# Side-chain requirements of a minibinder against an alphaproteobacterial helix-turn-helix protein

A surface that mixes flexible methionines with exposed backbone and charged side chains poses a difficult problem: a binder must cover the nonpolar groups without stranding the polar ones away from water or a partner. The target here, a helix-turn-helix domain-containing protein from Alphaproteobacteria, presented such a surface.

Target sequence: MMITPAQFRAARALLGLSQEEVAAQAHVSKRTVVSLERGRPTLNATENAVMMALIEAGVLFTPAMTGEGPGVRFARDPEA

Starting 75-residue minibinder: SSEELNELLGPEGRAIRRATIKKKIKNFEFRFKDLEEALKEAEKSNSPDSRAQAQFYRNALALVAQRIESLKAQL

Co-folded model of the target and the binder:
Amino acid sequence: MMITPAQFRAARALLGLSQEEVAAQAHVSKRTVVSLERGRPTLNATENAVMMALIEAGVLFTPAMTGEGPGVRFARDPEA
Amino acid sequence: SSEELNELLGPEGRAIRRATIKKKIKNFEFRFKDLEEALKEAEKSNSPDSRAQAQFYRNALALVAQRIESLKAQL
């Protein structure tokens, strides 16, 4: 899994979305979003759908690096 | 299916659906550019961390590109 459960929870929190709202946007069940956020096994296609919904909504995921934990931030605004 | 939904919608509904899809495409094209910039930044270094980060962004770019093409096919 490329995105950690903590990153999924943080992305949803940044966007101010409920688990239900994320599930609706990704076209998955709420149970699926709960499972991802708890680190339970999920299909890669399901995980990608949730990740894509969050990216569409306006976040960028940053993977863990040596000396840096994994993260998430708001997507950049190119016309700011 | 997209074709079944179009047949159930009147001309106003089809125009709204098409505009919604076009808006989603523009959003994803915007995200694609953000990810490209993140990839460019990761590629400035050859460290193992930078290579892993670059691979993550390449994978995300591929998924976003697939989504854009899928949305375009629905127009």
């Amino acid at each position: 899994m490329m995105i950690t459960p903590a990153q999924f929870r943080a992305a949803r929190a940044l966007l101010g979305l409920s688990q239900e709202e994320v599930a609706a946007q990704a076209h998955v069940s709420k149970r699926t979003v709960v499972s991802l956020e708890r680190g339970r096994p999920t299909l890669n296609a399901t995980e990608n759908a949730v990740m894509m919904a969050l990216i569409e909504a306006g976040v960028l995921f940053t993977p863990a690096m040596t000396g840096e934990g994994p993260g998430v931030r708001f997507a950049r605004d190119p016309e700011a | 299916s997209s074709e079944e939904l179009n047949e159930l919608l009147g001309p106003e509904g089809r125009a709204i659906r098409r505009a919604t899809i076009k808006k989603k495409i523009k959003n994803f094209e915007f995200r694609f550019k953000d990810l490209e910039e993140a990839l460019k930044e990761a590629e400035k270094s050859n460290s193992p961390d930078s290579r892993a980060q670059a691979q993550f962004y390449r994978n995300a770019l591929a998924l976003v590109a697939q989504r854009i093409e899928s949305l375009k096919a629905q127009l």

All structures and binding outcomes were in silico predictions, based on a model's assessment of the interface, and none was measured. The binder faced the target with helices 2 and 3. Each variant was built on and compared with the incumbent, the best design up to that point.

## Helix 2 and the surface around target I55 and E56

R31M replaced a binder arginine that hydrogen-bonded to the backbone of target I55 and E56 and lay against I55 and A75. Under this mutation, predicted affinity went down, and the incumbent was kept. The variant could not be placed reliably on the target. Methionine offers a long nonpolar chain but no side-chain hydrogen-bond donor, so the missing guanidinium group was a plausible cause.

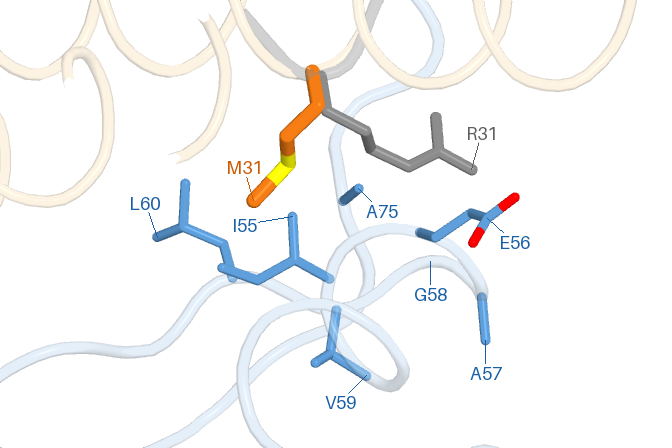
R31M laid onto the earlier design's pose, with the old side chain gray, the new one orange, and target residues including I55, E56 and A75 blue. These views use one predicted model apiece and draw its polar contacts as dashes; a bond that most other predictions lack is treated as absent in the text.

F28L altered a binder ring that rested on target M52 and E56. In a word, the prediction was better, and the variant became the incumbent. L28 touched only E56. Elsewhere, binder F56 reached target M51 and binder L63 reached M52, while binder R31 lost its backbone bond to E56. The smaller side chain may have let helix 3 settle closer.

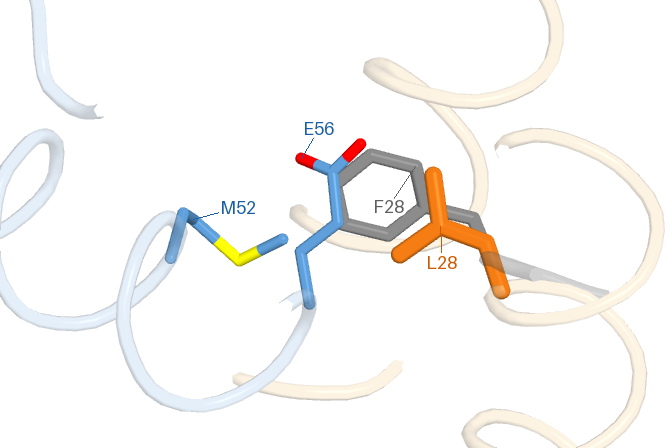
F28L beside target M52 and E56.

R31L/D34S/L63M changed three binder contacts. R31 had engaged target I55 and A75, D34 had touched L60 and formed salt bridges with R73 and R76, and L63 had lain against N48 and M52. With these mutations, the binder was predicted to bind less avidly, and none was retained. No dependable model of the complex emerged. Removing two charged anchors probably contributed, although the individual effects could not be separated.

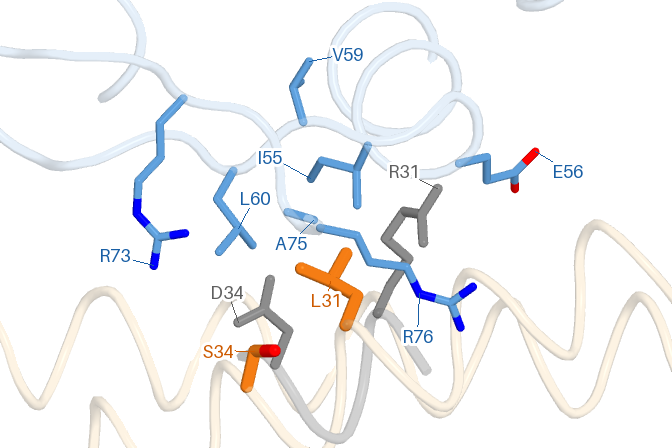
R31L/D34S among target residues including I55, E56, R73 and R76.

## Helix 3 and the target's methionines

A60V enlarged a binder alanine that had no consistent contact with the target. Under A60V, predicted affinity rose sharply, and the mutation was carried forward. The valine only grazed target M2 and I55. Binder R31 regained its bond to the E56 backbone, and binder Y57 gained contact with target P63 while losing a backbone bond to F61. Valine may have filled a small gap, but such light contacts did not fully explain so large a gain.

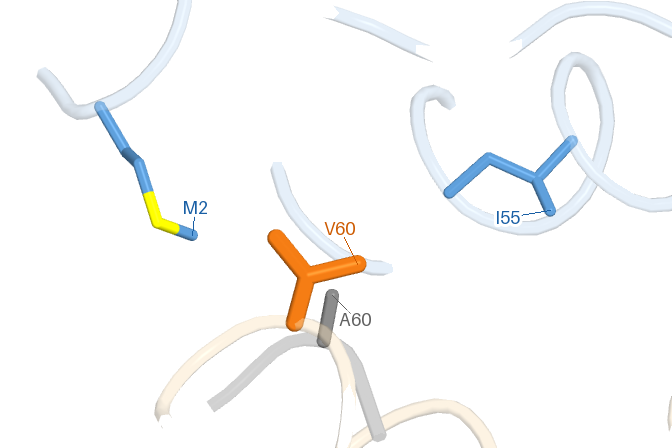
A60V with target M2 and I55.

Q53M exchanged a binder glutamine lying against target P63 and M65. The computed outcome, in a word, was worse, and Q53 stayed. Methionine touched the same two loop residues, so the contacts offered no explanation. A polar amide may simply have suited a partly solvated position better.

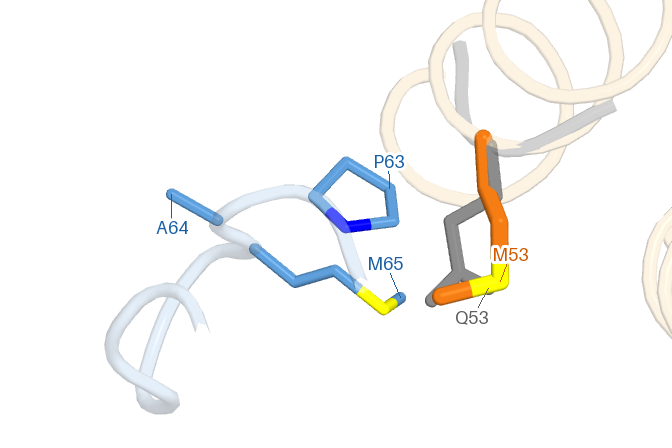
Q53M beside target P63, A64 and M65.

## Target E56 and the neighboring strand

R31A/E37F/R67K altered three charged binder residues. R31 had bonded to the backbone of target I55 and E56, E37 had paired with R76, and R67 had touched M52 and paired with E56. With this set, the binder was expected to bind less avidly, and the incumbent stood. A31 merely brushed I55 and A75, F37 found no lasting partner, and K67 preserved the arginine's contacts. A cost from losing R31 would agree with R31M, but the lost salt bridge to R76 could also have mattered.

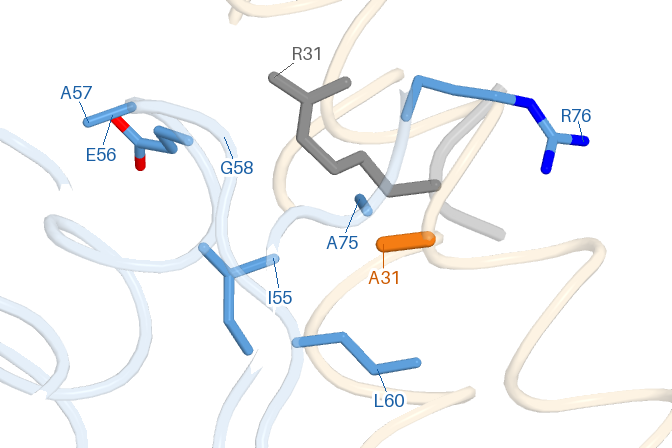
R31A with target residues including I55, E56, L60 and A75.

K23R/L35Y/R67S involved binder K23, which had no steady partner, L35, which touched target L60, and R67, which engaged M52 and E56. Under these mutations, modelled affinity went up, and all three entered the incumbent. Y35 lay against I55 and L60 and hydrogen-bonded to the backbone of target V59 and F61. R23 made no stable contact, and S67 gave up the salt bridge to E56, which paired with binder K24 instead. Tyrosine can cover nonpolar side chains while its hydroxyl satisfies a strand edge, an attractive explanation that no single mutation tested.

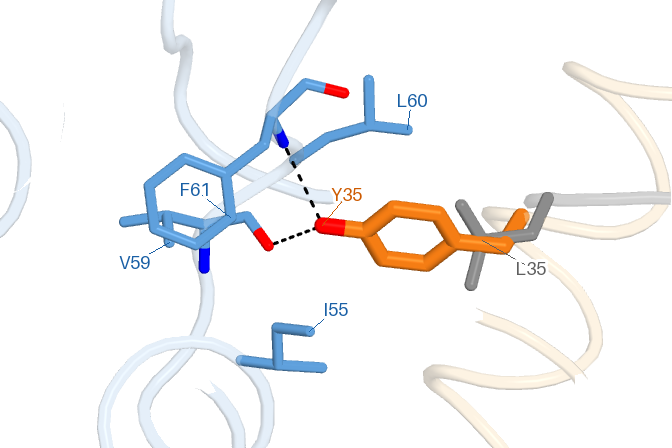
L35Y with target I55, V59, L60 and F61.

N27R/Y35R/N59D replaced that strand-bound tyrosine along with binder N27, which touched target E56, and N59, which touched M2. Summed up in a word, the predicted result was worse, and the variant was dropped. R27 and D59 kept their predecessors' partners. R35 retained the V59 bond and the L60 contact but lost I55 and F61, and the salt bridge from binder K24 disappeared. Poorer coverage of the strand was one possible cause.

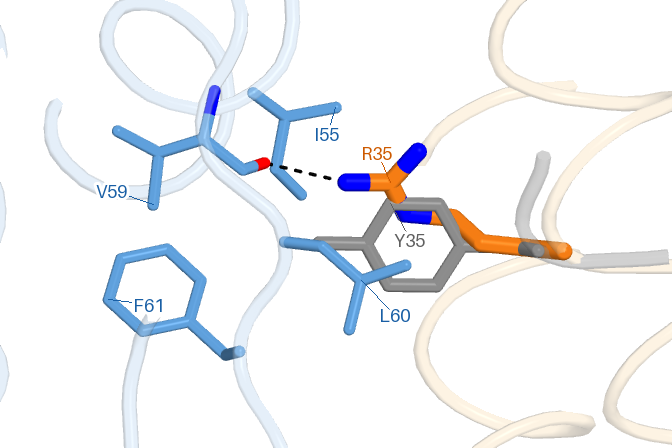
Y35R with target I55, V59, L60 and F61.

## Helix 3 from the target's P63 loop to M52

Q53L returned to the binder glutamine, which now touched only target P63. With leucine there, the binder was predicted to bind far less avidly, and glutamine was retained. L53 contacted both P63 and M65, but binder K24 lost its salt bridge to target E56 and binder N59 lost contact with M2. Together with Q53M, this suggested a preference for polarity at position 53, despite its nonpolar neighbors.

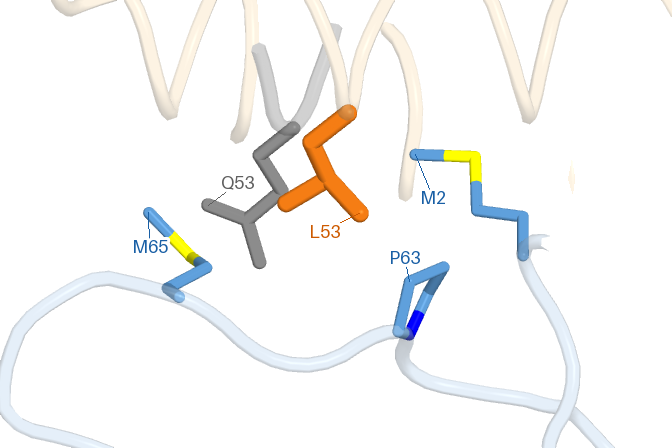
Q53L with target M2, P63 and M65.

L63V shortened a binder leucine that rested on target N48 and M52. Under L63V, predicted affinity held roughly steady, and the incumbent kept leucine. Valine maintained both contacts and added target M51. The flexible methionines could apparently accommodate either aliphatic shape.

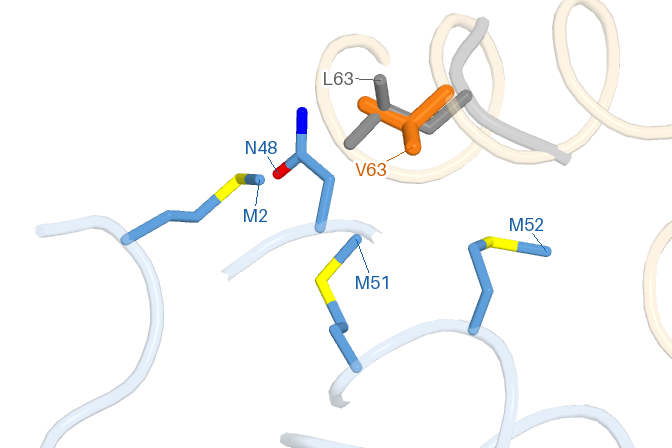
L63V among target M2, N48, M51 and M52.

F56H changed a binder ring surrounded by target M2, I3, F61 and P63. The prediction was, in short, much worse, and F56 remained. Histidine kept only P63, and several helix 2 contacts also lapsed. The smaller, more polar imidazole was probably a poor match for this hydrophobic cluster.

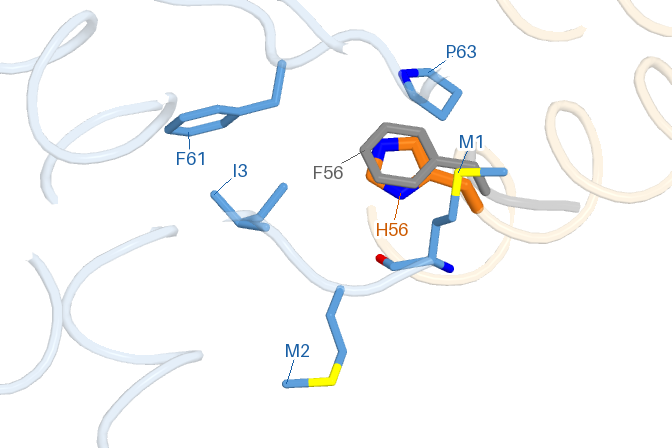
F56H among target M1, M2, I3, F61 and P63.

D49Q replaced a binder aspartate that touched target M65 and T66 and hydrogen-bonded to both the backbone and side chain of T66. With glutamine, the binder was expected to bind less avidly, and the mutation was discarded. Q49 touched M65 alone. The short carboxylate seemed better placed to accept hydrogen bonds from this loop than a longer, neutral amide.

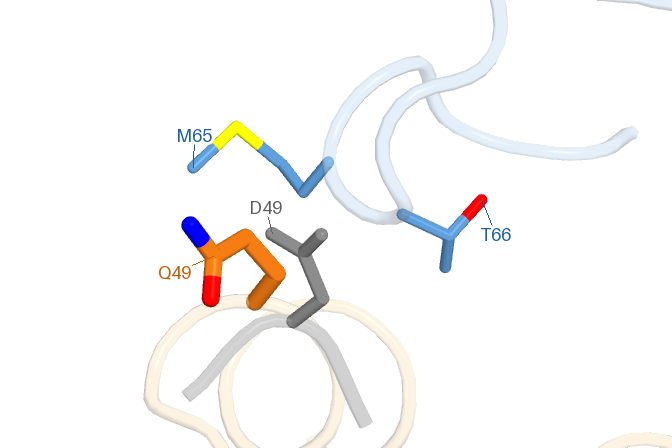
D49Q beside target M65 and T66.

## The target's terminal segments

F30E changed a binder phenylalanine lying across target R76, D77 and P78. Under F30E, computed affinity increased, and the variant became the incumbent. E30 lay against R76, formed a salt bridge with it and also bonded to it through the binder backbone. Binder N27 gained a hydrogen bond to target E56 as K24 lost hold of that residue, and binder R31 lost its bond to the I55 backbone and sat near the like-charged R76. An acid probably complemented this arginine well enough to outweigh those costs.

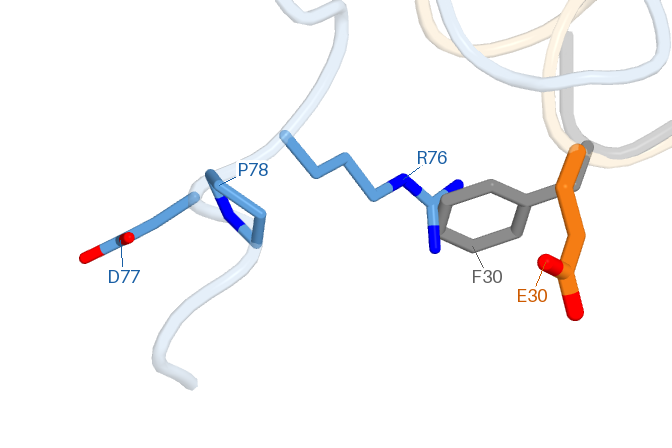
F30E with target R76, D77 and P78.

V60W enlarged the binder valine, which at this stage touched target M1. The modelled outcome, put briefly, was far worse, and valine was kept. Tryptophan reached target M2, I3, M51, M52, I55 and F61, but binder Y35 lost its bond to V59 and binder F56 lost I3. The indole may have crowded out better interactions. Read alongside A60V, this implied room for only modest bulk.

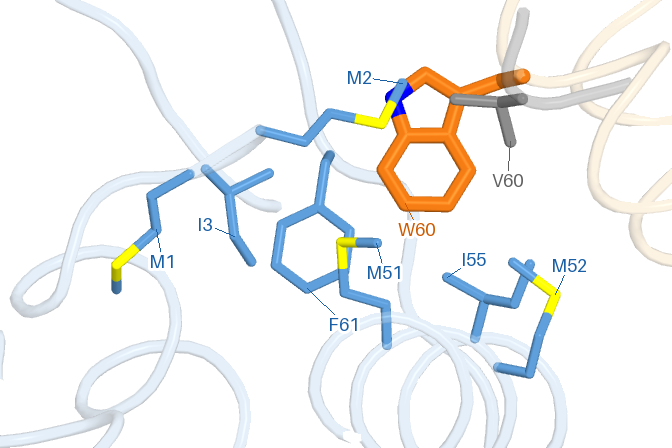
V60W among target M1, M2, I3, M51, M52, I55 and F61.

L28F/D34E/D49E restored the original ring at binder position 28, next to target E56, and lengthened two binder acids. D34 had touched A75 and paired with R76, while D49 had bonded to T66. With these mutations, the binder was predicted to bind less avidly, and the incumbent was unchanged. F28 regained M52, but E34 lacked the salt bridge, E49 lacked the backbone bond to T66, and binder E30 disengaged from R76. Conserving charge apparently did not conserve geometry, although reversing the favorable F28L could also have contributed.

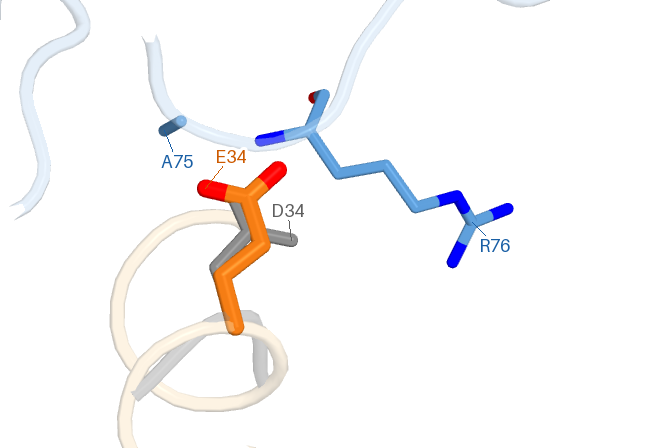
D34E beside target A75 and R76.

## Binder helices 1 and 2

E29K reversed the charge of a helix 2 residue with no persistent target contact. Under E29K, predicted affinity stayed about level, and the mutation was not adopted. Lysine also found no partner, presumably because this position faced solvent despite lying between two interface residues.

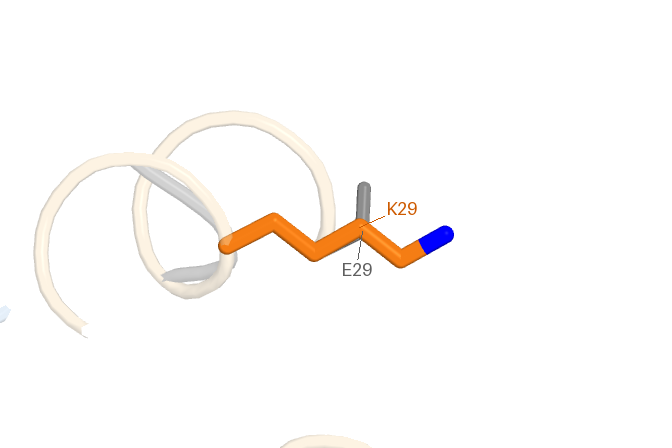
E29K, with no target residue close enough to be drawn.

G13E added a side chain earlier in helix 2, where glycine had made no steady contact with the target. In a word, the prediction was neutral, and G13 stayed. Glutamate made none either, and any benefit to helix stability was not evident in the outcome.

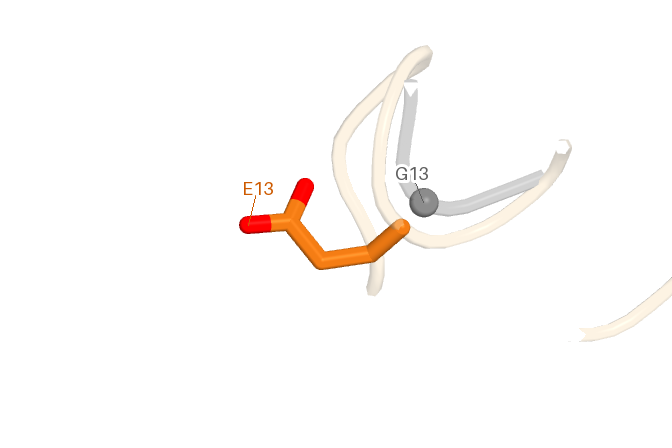
G13E, with no target residue near enough to show.

E3A trimmed a helix 1 glutamate that had no regular partner on the target. With alanine, the binder was expected to bind much as before, and the incumbent was retained. A3 likewise stayed clear of the target, consistent with a position outside the binding face.

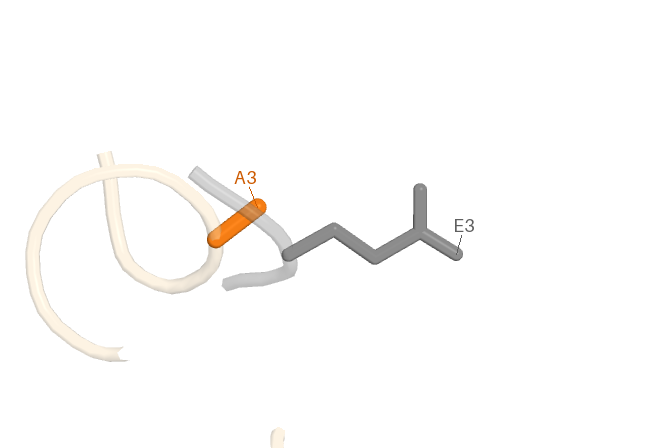
E3A, with no target residue within drawing range.

## The assembled interface

The best design overall was the incumbent established by F30E. It carried K23R/F28L/F30E/L35Y/A60V/R67S, had a confidently modelled interface and was predicted to bind far better than the starting design. In its final model, binder R23 formed a salt bridge with target E56, a contact not seen when that mutation first entered.

Final sequence: SSEELNELLGPEGRAIRRATIKRKIKNLEERFKDYEEALKEAEKSNSPDSRAQAQFYRNVLALVAQSIESLKAQL

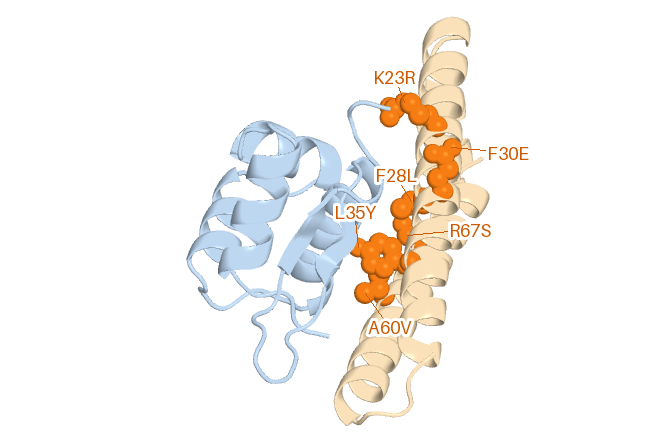
The final complex, with the target pale blue, the binder pale orange and side chains that differ from the start shown as orange spheres.

On binder helix 2, the predictions favored acids at positions 30 and 34 around target R76, and arginine at 31 against I55, G58 and A75. They preferred leucine to phenylalanine at 28, beside target E56. Tyrosine at 35, bonded to the backbone of V59 and F61, also appeared favorable, although positions 34 and 35 were only changed in combination with others.

On helix 3, they favored aspartate at 49 for target T66, glutamine at 53 beside P63, phenylalanine at 56 against I3, F61 and P63, and a compact valine at 60 near the target's N-terminus. Position 63 accepted leucine or valine against N48 and M52, and the substitutions at binder positions 3, 13 and 29 made little difference.

The predictions argued against removing R31, lengthening the aspartates, placing a hydrophobic residue at 53, or introducing histidine at 56 or tryptophan at 60. Matching each side chain's size and polarity to its patch of the target appeared to matter more than touching additional residues.